# Fitting a minibinder to an acidic, aromatic site on a DMP19 protein

A surface that mixes carboxylates with aromatic rings poses a chemical problem: its charges favor water or polar partners, while its rings favor burial. A binder has to accommodate both at close quarters. The target here is a DMP19 family protein from Bacteroidota, and the binder is a 63-residue helical miniprotein. Every structure and outcome below comes from computation, with nothing measured in the laboratory.

Target sequence: MNLRNKIVEKEDIESLFSLNDNSDFSIALYEILVNRNEKKPNSLNEIELNLFLCMHLENAGQADSILTFLQEWFPQQNEKVIKSLNEIGATKSSKIIKKAIELLPENGSWFYESSDENSEKLMKKLDSEFSNYPDGSMRDLYRKYAEKHRIEL

Starting binder: MSEAERKRIIRIIRRIAKLQEKKRRNGDERTEWVLRGYLSYLKRTYSEEDIEEALAEYLALRS

Each round makes replacements in the incumbent, the best design so far, and is judged against it.

## The acidic residues facing helices 1 and 2

Round 1 tries R36K/Y38F in helix 2. Binder R36 touches target V34, hydrogen-bonds to N35 and forms a salt bridge with E38. Binder Y38 hydrogen-bonds to target D64, T68 and E72 and rests against T68 and W73. The variant ranks about level, so the incumbent stays. K36 finds no steady partner, and F38 keeps only the contact with target T68. The lost polar bonds may be worth little, or the two effects may cancel.

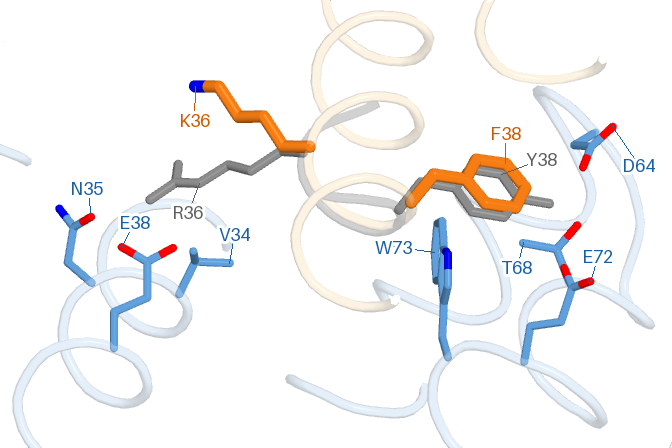
R36K/Y38F near target V34, N35, E38, D64, T68, E72 and W73, with old side chains gray, new ones orange and target residues blue. Each close-up shows one of several predicted models, with close polar atoms joined by dashes; a bond that most other predictions lack is treated as absent in the text.

Round 2 combines R15Y with R36K. Binder R15, in helix 1, forms a salt bridge with target D64, and R36 has the contacts just described. The pair underperforms in silico and is dropped. No reliable binding arrangement emerges. Losing a positive charge beside an aspartate is a plausible cause, though either replacement could contribute.

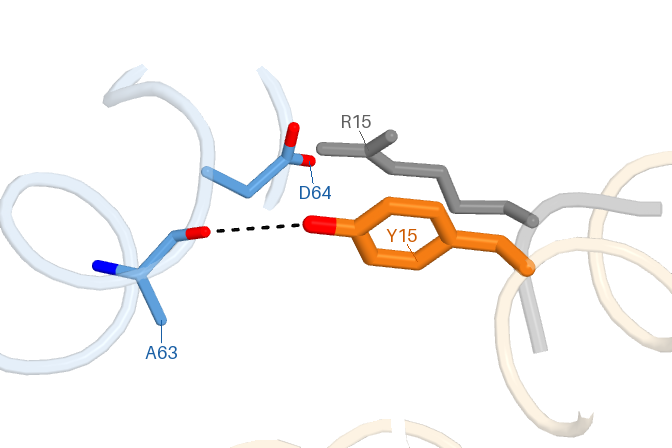
R15Y beside target A63 and D64.

Round 3 makes R14G/Y38F. Binder R14 has no lasting contact with the target, while Y38 bonds to target D64, T68 and E72. This combination is predicted to stabilize the complex and becomes the incumbent. F38 lies against target T68 and W73, G14 makes no steady contact, and binder R8 gains a hydrogen bond to the backbone of target Q71. A plain ring may suit the tryptophan's neighborhood, but the credit cannot be divided between the replacements.

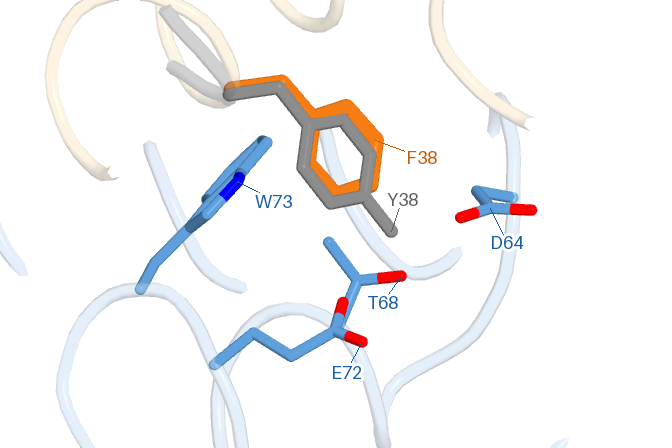
Y38F among target D64, T68, E72 and W73.

## Around the target's W73

Round 4 tests R44V. Binder R44 hydrogen-bonds to the backbone of target W73 and touches F74. The replacement is expected to reduce affinity, and R44 stays. Valine lies against target E38 and P41 instead, and contacts shift elsewhere: binder R30 gains a bond to target Y133, while binder W33 loses its bond to target E31. Valine's side chain cannot donate a hydrogen bond, so the likely cost is an anchor at this end of the helix.

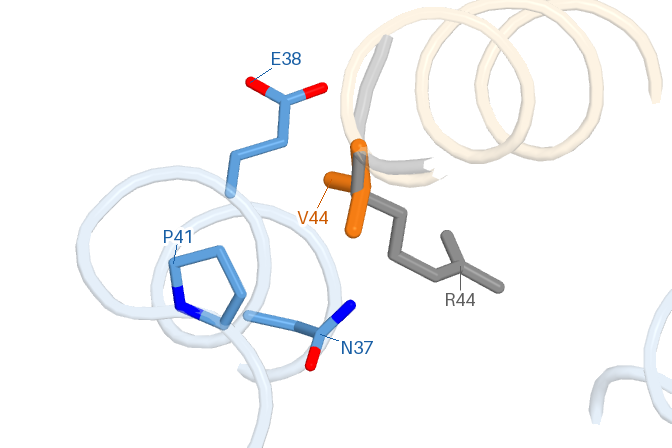
R44V near target N37, E38 and P41, with the old binder overlaid on the new pose.

Round 5 introduces G37D where the binder's glycine only grazes target W73. The design ranks better and takes over as incumbent. D37 packs against W73 and hydrogen-bonds to target Y30. Binder E29 also reaches target I27, while binder R36 gives up target V34, N35 and E38. Aspartate probably fills space that glycine leaves empty, and it may also stiffen the helix.

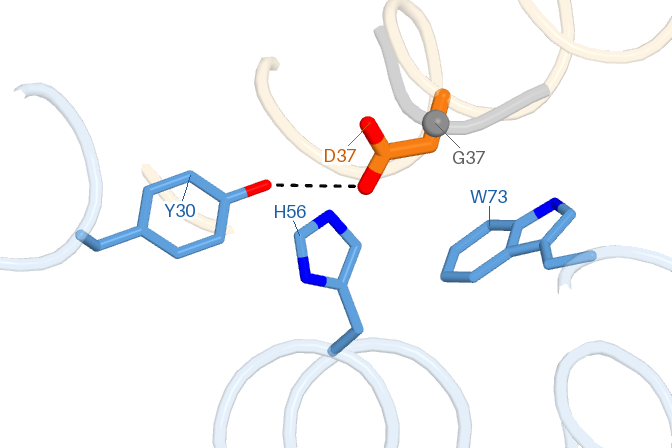
G37D among target Y30, H56 and W73.

## Helix 1 and the flank of helix 2

Round 6 applies R15Y/R36K to this incumbent, in which binder R15 forms salt bridges with target D64 and E72, and binder R36 with target E31. Predicted affinity falls sharply, and the pair is discarded. The model cannot place the binder with confidence. Tyrosine offers no charge to the neighboring carboxylates, which may matter more than exchanging one cation for another at position 36.

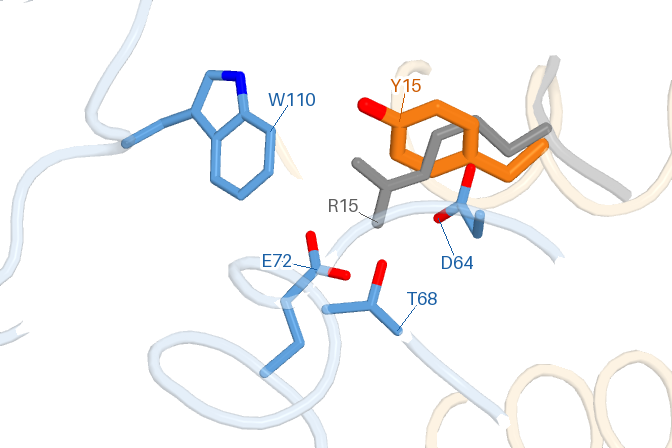
R15Y near target D64, T68, E72 and W110, with the variant overlaid on the earlier design's pose.

Round 7 pairs A4I with R36K. Binder A4 makes no steady target contact, and R36 holds its salt bridge to target E31. The variant outperforms the incumbent in silico, so both replacements are carried forward. Neither I4 nor K36 engages the target steadily, and binder D37 loses its bond to target Y30. The contacts do not explain the gain, although they suggest that arginine at position 36 is dispensable.

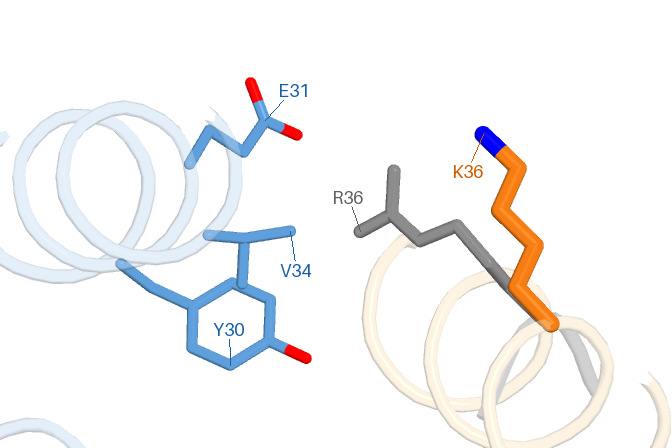
R36K near target Y30, E31 and V34.

## The central face of helix 2 and its neighbors

Round 8 makes W33S/R44V. Binder W33 spreads across target I27, Y30, E31 and N59 and hydrogen-bonds to E31, while binder R44 bonds to the backbone of target W73. The change is predicted to destabilize the complex greatly and is rejected. S33 retains only target Y30, through packing and a backbone hydrogen bond, and V44 again meets target E38 and P41. Serine cannot cover what an indole covers, which probably adds to the cost already seen for R44V, but W33S is not tested alone.

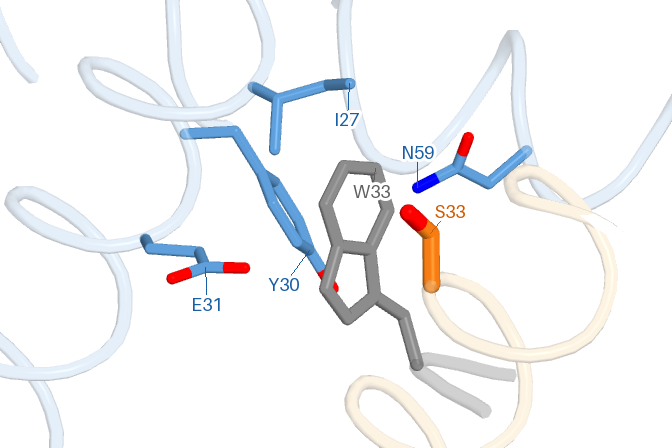
W33S against target I27, Y30, E31 and N59.

Round 9 tries R15Y/V34I. Binder R15 now hydrogen-bonds to target T68 as well as pairing with D64 and E72, and binder V34 nestles among target N59, A63 and W73. The variant ranks far worse, leaving the incumbent in place. Its position on the target is uncertain, and lost charge, added bulk or both could be responsible.

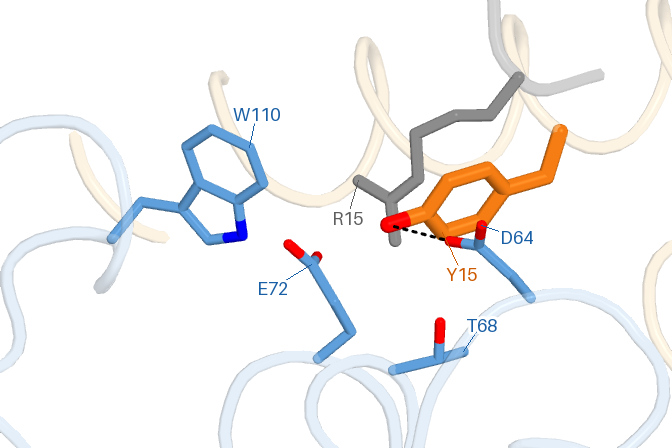
R15Y beside target D64, T68, E72 and W110.

Round 10 uses D37G to remove the binder side chain that packs against target W73. A large loss of affinity is expected, so D37 stays. Glycine scarcely reaches the ring; binder W33 also loses its packing on target E31, and binder F38 its contact with target D64. Since the incumbent already lacks D37's bond to target Y30, the aspartate's value more likely lies in filling space or steadying the helix.

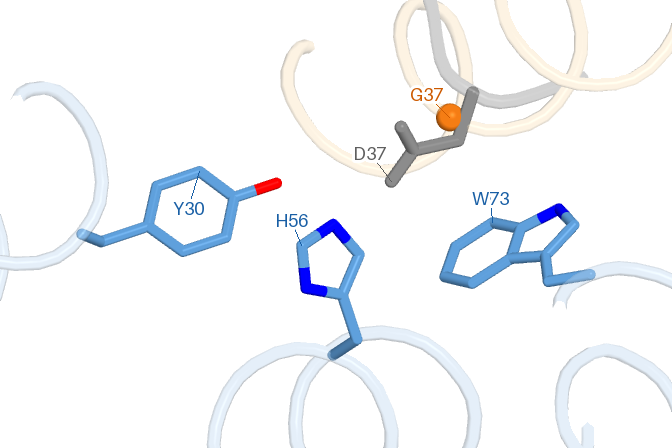
D37G among target Y30, H56 and W73.

Round 11 joins V34I and R44V, altering the binder's contact with target N59, A63 and W73 and its bond to the W73 backbone. The pair underperforms badly in silico and is set aside. No trustworthy pose is found. R44V has already fared poorly alone, so the part played by isoleucine remains unclear.

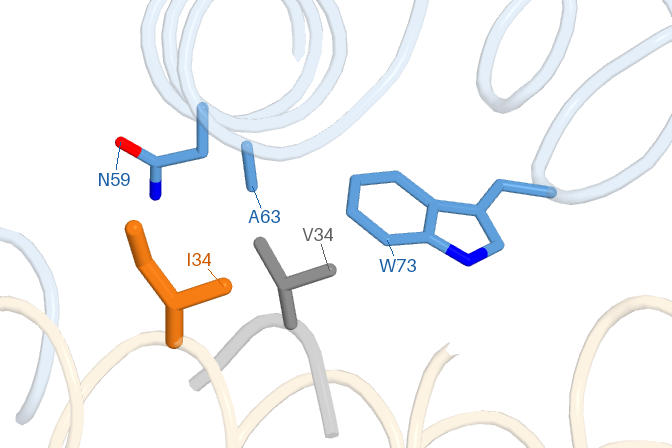
V34I next to target N59, A63 and W73.

Round 12 tests V34I by itself, in the same niche between target N59, A63 and W73. It is predicted to destabilize the complex severely, and valine is kept. Again the binder has no well-defined placement. Isoleucine is only one carbon larger, which suggests a snug pocket, and this replacement alone could account for the results of rounds 9 and 11.

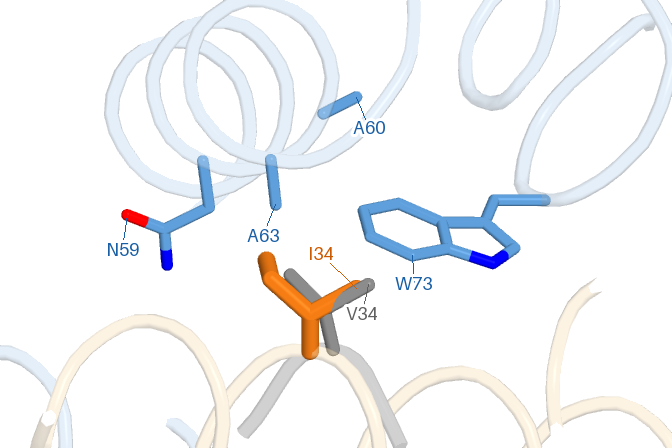
V34I surrounded by target N59, A60, A63 and W73.

## Side chains near the target's D64, E72 and W73

Round 13 isolates R15Y, replacing the binder arginine that engages target D64, E72 and T68. The design ranks far below the incumbent, which stays. As with every R15Y variant, the predicted pose is unreliable. A long, positively charged side chain can span neighboring carboxylates, and a rigid, neutral phenol is probably a poor substitute.

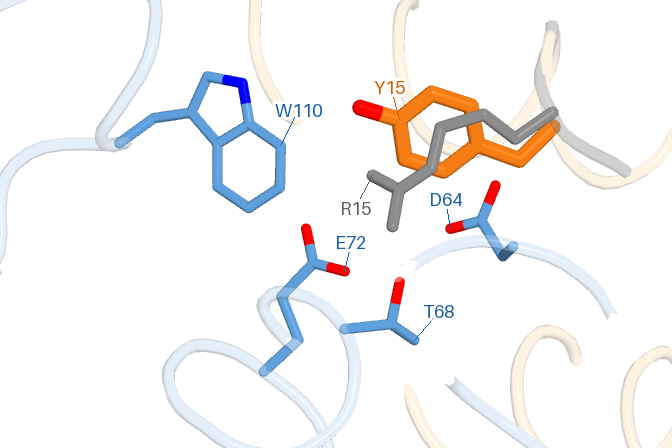
R15Y near target D64, T68, E72 and W110, with the variant superimposed on the earlier design's pose.

Round 14 makes D37G/R62A. Binder D37 rests on target W73, while binder R62, in helix 3, has no steady target partner. The pair is expected to reduce affinity substantially and is not kept. G37 hardly meets the ring, A62 stays uninvolved, and binder I12 loses contact with target E72. Round 10 suggests that D37G is enough to explain this, so little is learned about position 62.

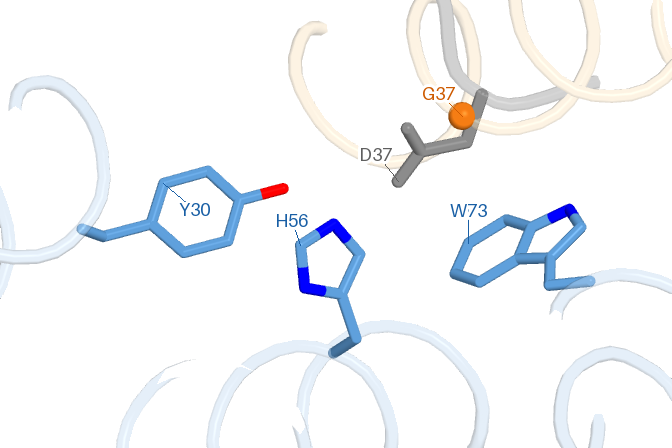
D37G beside target Y30, H56 and W73.

Round 15 tries F38Y, adding a hydroxyl to the binder ring that packs against target D64, T68 and W73. The variant underperforms by a wide margin in silico, and F38 remains. No convincing pose results, even though tyrosine forms hydrogen bonds here in the starting design. The intervening replacements may leave the hydroxyl without room or suitable geometry, so the preference could depend on context.

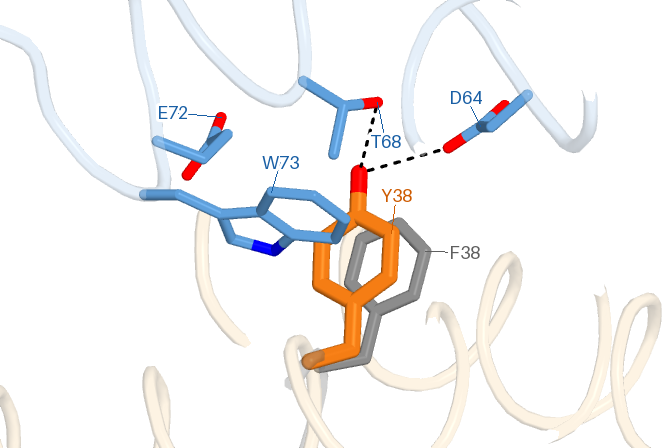
F38Y among target D64, T68, E72 and W73.

Round 16 makes R44M at the binder residue bonded to the backbone of target W73. It ranks much worse and is rejected. M44 finds no steady contact, and binder F38 loses target D64, though binder D37 regains its bond to target Y30. Methionine has much of arginine's length but, like valine, no side-chain donor, which points to the polar tip as the useful feature.

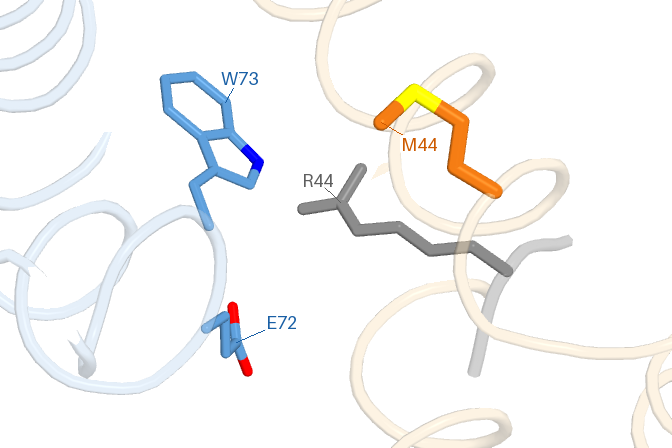
R44M near target E72 and W73.

## The interface as a whole

The best design is the incumbent from round 7, carrying A4I/R14G/R36K/G37D/Y38F. It ranks far better than the start, and its interface is predicted with confidence.

Final binder: MSEIERKRIIRIIGRIAKLQEKKRRNGDERTEWVLKDFLSYLKRTYSEEDIEEALAEYLALRS

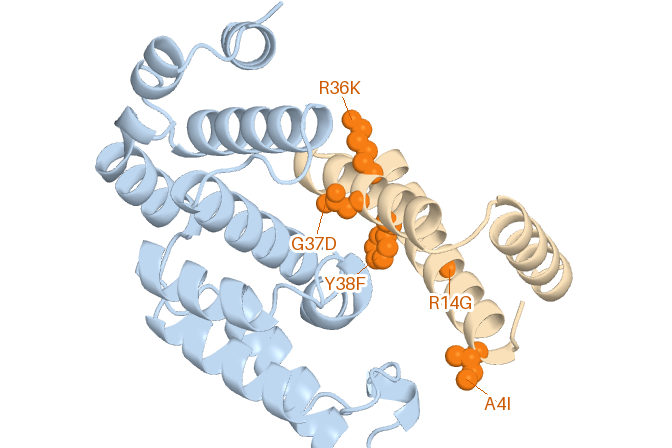
The whole final complex, with the target pale blue, the binder pale orange and side chains that differ from the start as orange spheres.

The predictions favor a binder that surrounds target W73 with closely fitted side chains: valine at binder position 34, aspartate rather than glycine at 37, and phenylalanine at 38 in this background. They also favor arginine at 15, facing target D64 and E72, and at 44, reaching the W73 backbone. Binder W33 appears to supply broad cover over target I27, Y30, E31 and N59, though that evidence comes from a paired change.

Binder R11, E29 and R30 form salt bridges with target E72, R4 and E58, respectively, and binder I12 and Y41 add packing, but none of these is varied. Position 36 seems to need no steady contact. The changes the predictions disfavor are extra bulk at 34, glycine at 37, a hydroxyl restored at 38, tyrosine at 15 and nonpolar side chains at 44.